# Interface substitutions in a nanobody designed against ParE

The target is the bacterial plasmid stabilization protein ParE.

Target sequence: MSRNWVVRLTHQAELDVLDITKWTTEQFGALQADQYLETISLALEALTNGPETPVVKNRNELAPGICTLHIASYGRKASHFVVFRVSEEQVLDILRILHDRMDLSRHIPDSQFLPH

Starting nanobody, numbered sequentially along the chain: EVQLVESGGGLVQAGGSLRLFCAASGFDFKKASMAWLRQAPGKRREWVAYISYVFFRTYADSVRDRFTISRDNAKNTVSLQMNSLKPEDTAIYFCAAPEGANIVVRGGNLPFKHWGQGTQVTVSS

Predicted starting complex, target first:
Amino acid sequence: MSRNWVVRLTHQAELDVLDITKWTTEQFGALQADQYLETISLALEALTNGPETPVVKNRNELAPGICTLHIASYGRKASHFVVFRVSEEQVLDILRILHDRMDLSRHIPDSQFLPH
Amino acid sequence: EVQLVESGGGLVQAGGSLRLFCAASGFDFKKASMAWLRQAPGKRREWVAYISYVFFRTYADSVRDRFTISRDNAKNTVSLQMNSLKPEDTAIYFCAAPEGANIVVRGGNLPFKHWGQGTQVTVSS
């Protein structure tokens, strides 16, 4: 029996989603932004099955305990990584949602001091 | 104080559609995540749909592709469009808000601390 993981967005990850949504709306319109938001949501929902899947990459070189998931891993077109960590038993904290052309090492916050 | 008032329930034939509404007050609606729950006779209350304040939408597997949750931040309302209704959808439907939680992707295990009196949906064969 697979246990459901709680997937939480940190405040910074919430801001990342808002920024992505605003930019996509401005460039492509509200329909495209809604569709991209659904794409992000489905990738995050997949994490409720736990982080031990082939599409999740351990990125300890960025910071201890950091994992990434490219949102396109589930077959939809996407240009963002989800940056997350396991913060408690069966709880994932989404730290950032960053464009895949960014240097992730420059944009990962000090997650040990962030509130949930 | 937080108030959530559901409306739009009724009797509908299988295969039909119905739209539920929830009027919210007493909190900063724009910053709140919202959900629909339901309770069928003899069953536990179960999560149906969730919409975050950043417009993530997630659904219980039993309603995915048939139900659509929406929010209108100008009117402080949440709605649930229910299509292709089945007798198994018969339940009291509740609009709900989690207590002070961060945005979560799935509403299933959230502690929903506020919900309304509910609106009855009955789907006949």

All structures and binding effects described here are predictions, not measurements, and may be mistaken.

## CDR2 and CDR3 across the ParE surface

Trial 1, Ile103Lys/Asn109Leu, is predicted to bind worse than the starting design. In the binder's CDR3, Ile103 lightly touches target Val7, Arg8 and Glu14, while Asn109 has no stable contact. The variant cannot be placed reliably on ParE, so its contacts offer no explanation.

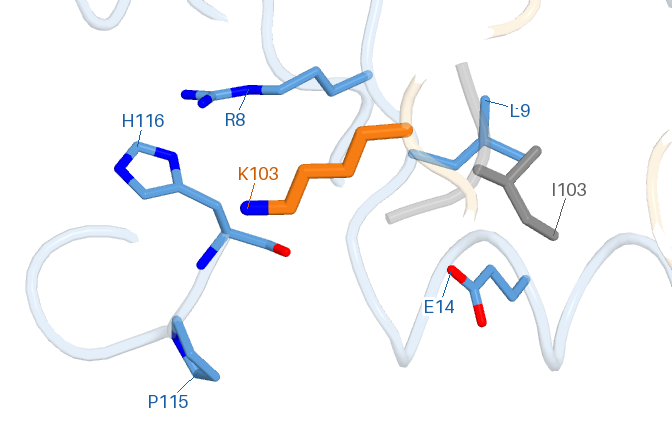
Ile103Lys overlaid on the earlier pose near target Arg8, Leu9 and Glu14, with the old side chain gray, the new one orange and target residues blue. Throughout, dashed lines are the polar contacts of just the one model drawn; only those that persist from model to model count as bonds in the text.

In trial 2, Arg57Asn/Ile103Met is expected to hurt. Arg57 in CDR2 originally forms a backbone hydrogen bond with target Ser41, and Ile103 grazes the target strand. The variant's binding mode is uncertain, leaving the fate of both contacts unknown.

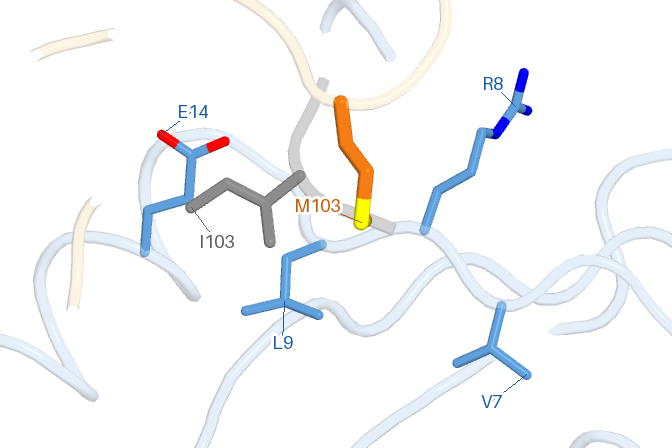
Ile103Met overlaid on the earlier pose beside target Val7, Arg8, Leu9 and Glu14.

Trial 3 introduces Phe55Glu/Phe56Tyr in CDR2 and is predicted to be deleterious. Phe55 only brushes target Leu37, but Phe56 rests against Leu9, Val17, Ile40, Ser41 and Leu44. Adding a charge and a hydroxyl near this largely nonpolar patch may be costly, although no reliable complex is available to support that inference.

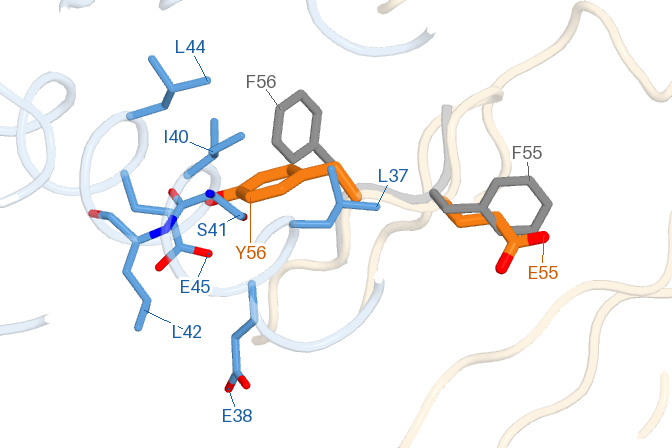
Phe55Glu/Phe56Tyr overlaid on the earlier pose near target Leu37, Ile40, Ser41 and Leu44.

Tyr53Lys/Val105Asn, in trial 4, is predicted to weaken binding. Tyr53 in CDR2 lies against target Glu14, and Val105 in CDR3 against target Val7. Lysine could in principle pair with the glutamate, whereas polar asparagine may suit Val7 poorly. The variant has no well-defined placement in which to check either idea.

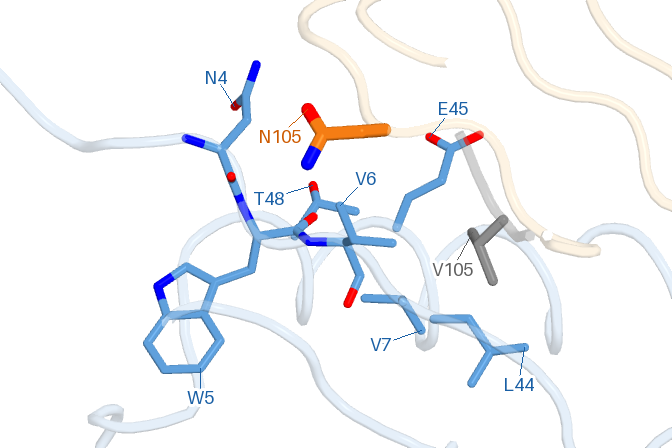
Val105Asn overlaid on the earlier pose near target Val7, Leu44 and Glu45.

Trial 5, Phe55Thr/Val104Leu, is expected to hurt. Both original residues make only marginal contact, Phe55 with target Leu37 and Val104 with the strand from Val6 to Arg8. These contacts do not explain the result, and the new complex is uncertain.

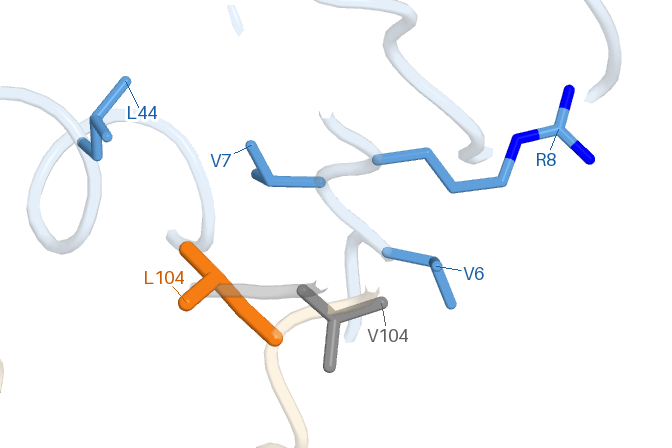
Val104Leu beside target Val6, Val7, Arg8 and Leu44.

In trial 6, Phe56Pro/Asn102Leu is predicted to be deleterious. Proline removes the aromatic ring from the target's nonpolar patch and constrains the CDR2 backbone. Leucine replaces a polar CDR3 residue that grazes target Leu9, Glu14 and His116. Either change could be responsible, and no dependable binding geometry emerges.

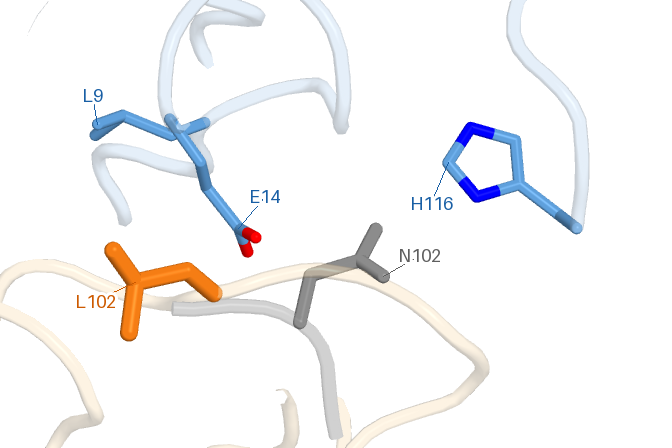
Asn102Leu near target Leu9, Glu14 and His116.

The trial 7 variant, Phe55Asn/Arg57Trp, is predicted to bind worse. It puts a polar residue where Phe55 brushes target Leu37, and a bulky ring at the position hydrogen-bonded to Ser41. Its new contacts cannot be assigned with confidence. The starting design remains the running best.

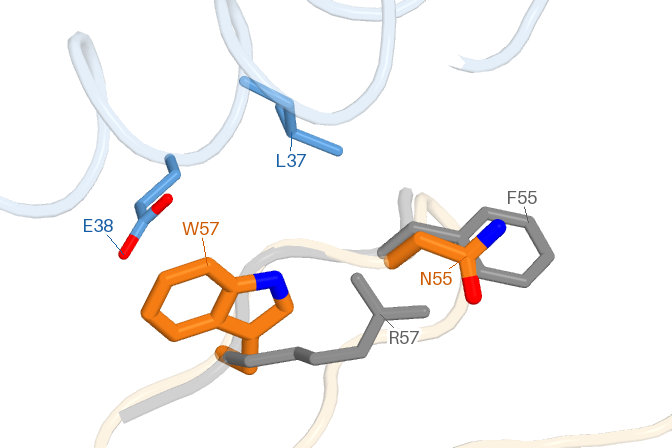
Phe55Asn/Arg57Trp overlaid on the earlier pose near target Leu37 and Glu38.

## CDR2 and the target helices

Trial 8, Phe55Arg/Phe56Leu, is predicted to strengthen binding and becomes the running best. Arg55 packs against target Leu37, which Phe55 only brushed, plausibly using the aliphatic part of its long side chain. Leu56 keeps contact with Ile40, Ser41 and Leu44 but gives up Leu9 and Val17. The helical patch therefore seems to accept a nonpolar side chain without a ring, although the gain cannot be assigned to either substitution alone.

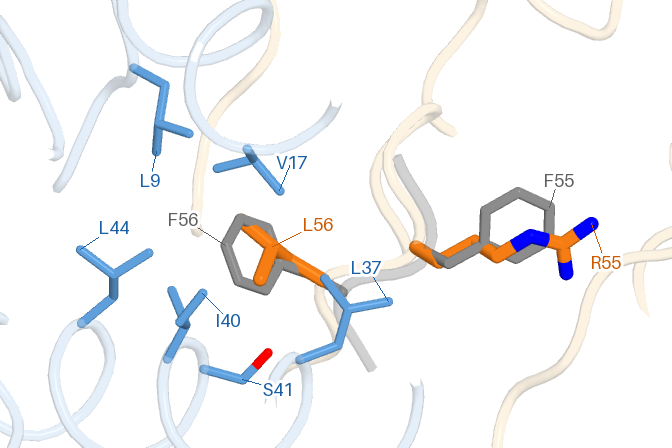
Phe55Arg/Phe56Leu with target Leu37, Ile40, Ser41 and Leu44.

In trial 9, Val54Lys/Gly108Val is predicted to be strongly deleterious. In the running best, Val54 sits against target Glu14, Val17 and Leu18, while Gly108 in CDR3 just reaches Asn4. A long, charged lysine probably fits poorly against Val17 and Leu18, though replacing glycine could also strain CDR3. The variant cannot be positioned reliably.

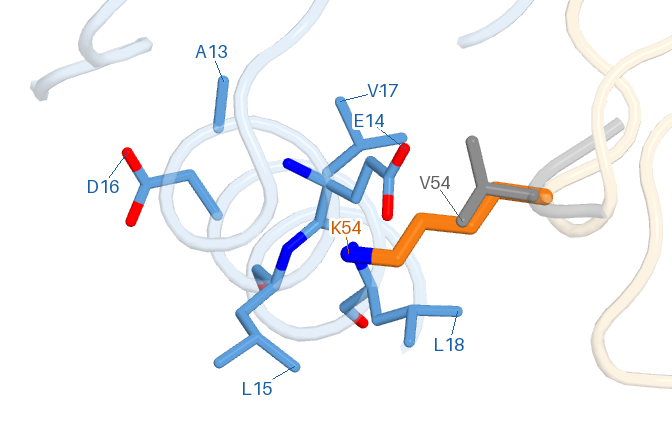
Val54Lys overlaid on the earlier pose near target Glu14, Val17 and Leu18.

## The target strand and the surface around Glu45

Trial 10 introduces Asn102Glu/Ile103Val and is predicted to bind far better, making it the running best. Binder position 102 exchanges a hydrogen bond to target Glu14 for a salt bridge to Arg8, and packs against Arg8 and His116. Where Ile103 lay against Arg8, Val103 contacts Leu9 and Glu14 and forms a main-chain hydrogen bond with Leu9.

Elsewhere, binder Val104 loses its main-chain bond to target Val7, while Arg106 gains packing against Arg3 and Glu45 and a salt bridge to the latter. The pair appears to reseat CDR3 along the strand with better charge matching.

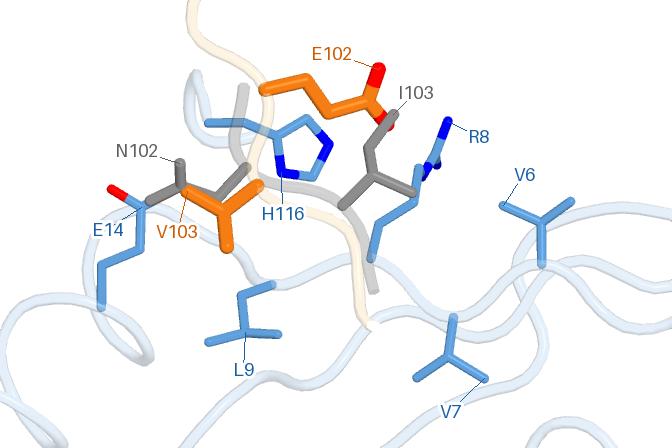
Asn102Glu/Ile103Val with target Arg8, Leu9, Glu14 and His116.

Ala101Pro/Val105His, in trial 11, is expected to hurt greatly. Val105 has a main-chain hydrogen bond to target Val7 and nestles against Val7, Leu44 and Glu45, whereas His105 only skims Val7 and Thr48. Pro101 loses alanine's slight contact with Glu14. Binder Glu102 also loses its packing and salt bridge with Arg8, and Val103 its bond to Leu9. The larger histidine, the rigid proline or both may pull CDR3 out of alignment.

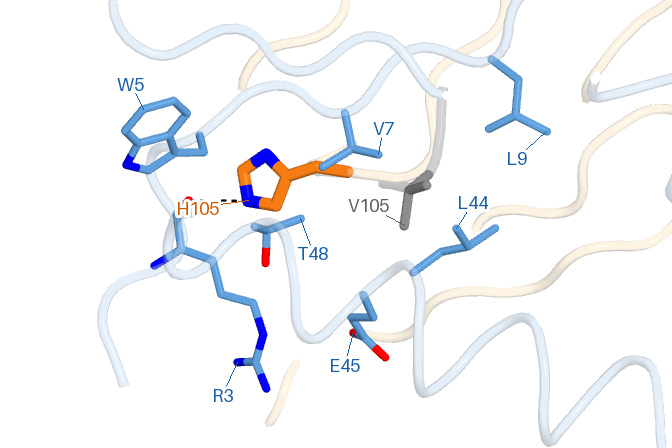
Val105His near target Val7, Leu44, Glu45 and Thr48.

Trial 12, Thr58Arg/Ala101Val, is predicted to weaken binding substantially. Thr58 in CDR2 packs against target Glu45, but Arg58 only grazes Leu44 and Glu45 despite its complementary charge. Val101 has no persistent contact.

The variant gains Leu56 packing against target Leu44, an Arg57 salt bridge to Asp34 and a Val104 main-chain bond to Val7. As in trial 11, however, Glu102 loses its hold on Arg8 and Val103 its bond to Leu9, suggesting that these interactions matter more than their replacements.

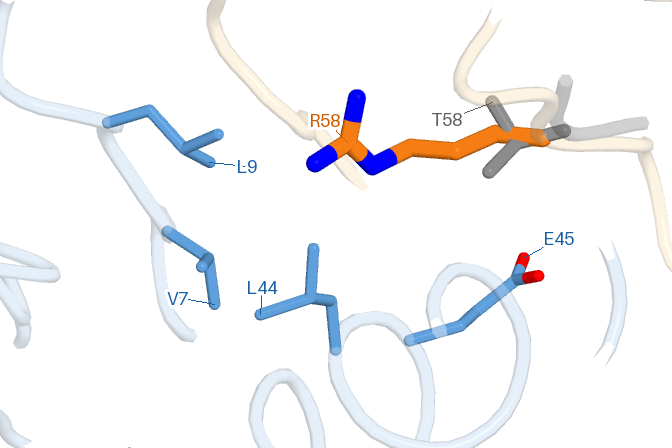
Thr58Arg near target Val7, Leu9, Leu44 and Glu45.

## Around target Glu14 and Glu45

In trial 13, Tyr53Arg/Gly107Pro is predicted to be beneficial and is carried forward as the running best. Tyr53 packed against and hydrogen-bonded to target Glu14, while Arg53 forms a salt bridge with it. Neither glycine nor proline at 107 makes a steady contact. Binder Glu102 loses packing against Arg8 but keeps the salt bridge, and Asn109 loses packing against Val6. The new charge pair is a plausible source of the gain, although proline could also contribute by stiffening CDR3.

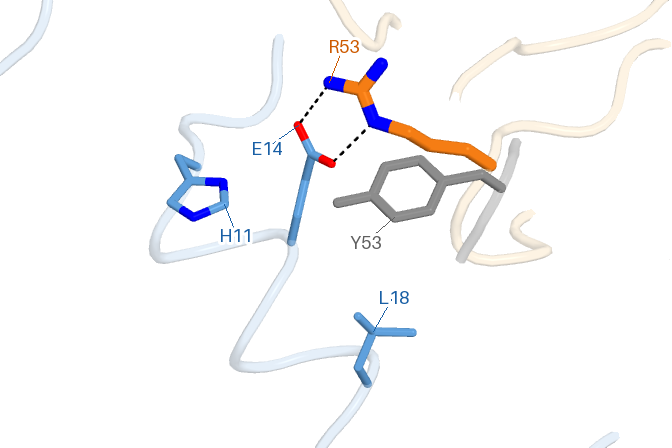
Tyr53Arg with target His11, Glu14 and Leu18.

Trial 14, Arg53Lys/Val54Thr, is predicted to bind far worse. Lysine keeps the charge that pairs with target Glu14 but lacks arginine's branched hydrogen-bonding group. Threonine resembles valine in shape but brings a hydroxyl to the position facing Val17 and Leu18. Both explanations are tentative because the variant has no reliable placement.

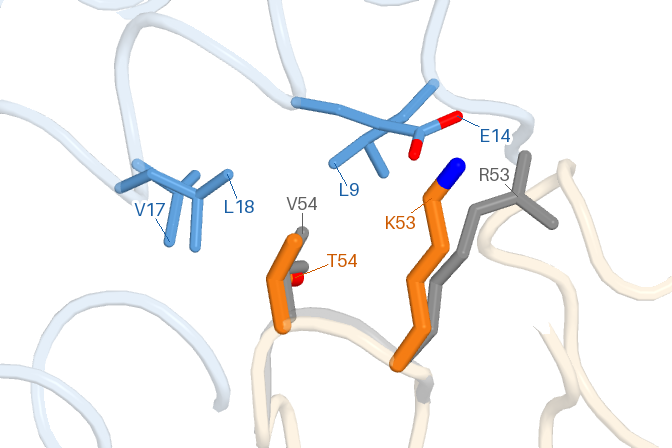
Arg53Lys/Val54Thr overlaid on the earlier pose near target Glu14, Val17 and Leu18.

Thr58Asp/Val103Ile, in trial 15, is predicted to be strongly deleterious. Asp58 still packs against target Glu45 and gains a salt bridge to Arg3, but it places a negative charge beside that glutamate. Binder Arg106 loses its packing and salt bridge with Glu45, and Val54 no longer packs against Glu14, although Leu56 gains contact with Leu9 and Leu44. Ile103 keeps the contacts of Val103, so charge repulsion at position 58 is the likelier cause, though the trial does not isolate it.

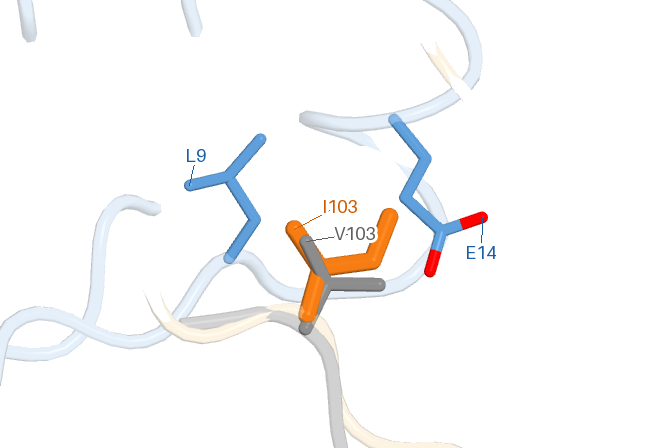
Val103Ile beside target Leu9 and Glu14.

## The whole interface

The overall best design comes from trial 13 and carries Tyr53Arg/Phe55Arg/Phe56Leu/Asn102Glu/Ile103Val/Gly107Pro. It is predicted to bind far better than the starting nanobody, and its interface is modelled with confidence.

Final sequence: EVQLVESGGGLVQAGGSLRLFCAASGFDFKKASMAWLRQAPGKRREWVAYISRVRLRTYADSVRDRFTISRDNAKNTVSLQMNSLKPEDTAIYFCAAPEGAEVVVRPGNLPFKHWGQGTQVTVSS

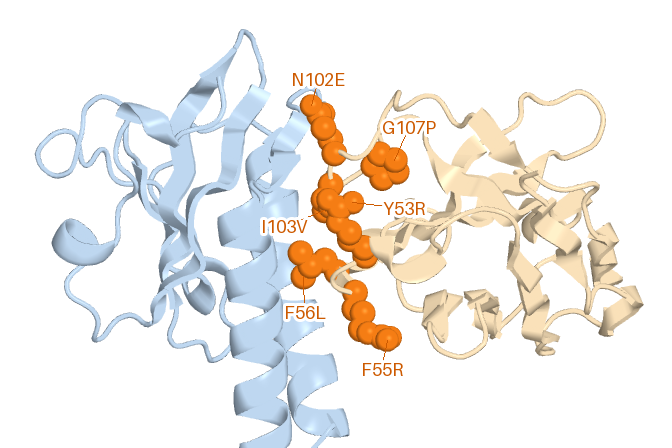
The final complex, with ParE pale blue, the nanobody pale orange and side chains that differ from the start shown as orange spheres.

Because every trial pairs substitutions, preferences at single positions are inferred. In CDR2, the predictions favor arginine at 53 opposite target Glu14, valine at 54 against Val17 and Leu18, and leucine at 56, which finally contacts Val17, Ile40 and Ser41. Arg57 supplies a backbone hydrogen bond to Ser41, and a small, neutral threonine at 58 suits Glu45. Framework residues Asp61 and Arg64 form salt bridges with target Arg3 and Glu45, respectively.

In CDR3, the predictions favor glutamate at 102 for target Arg8, compact valines at 103 and 105 whose main chains bond to Leu9 and Val7, and arginine at 106 for Glu45. They disfavor variants with polar or charged residues at 54 or 105, tyrosine or proline at 56, either charge at 58, or changes that loosen CDR3 from the target strand.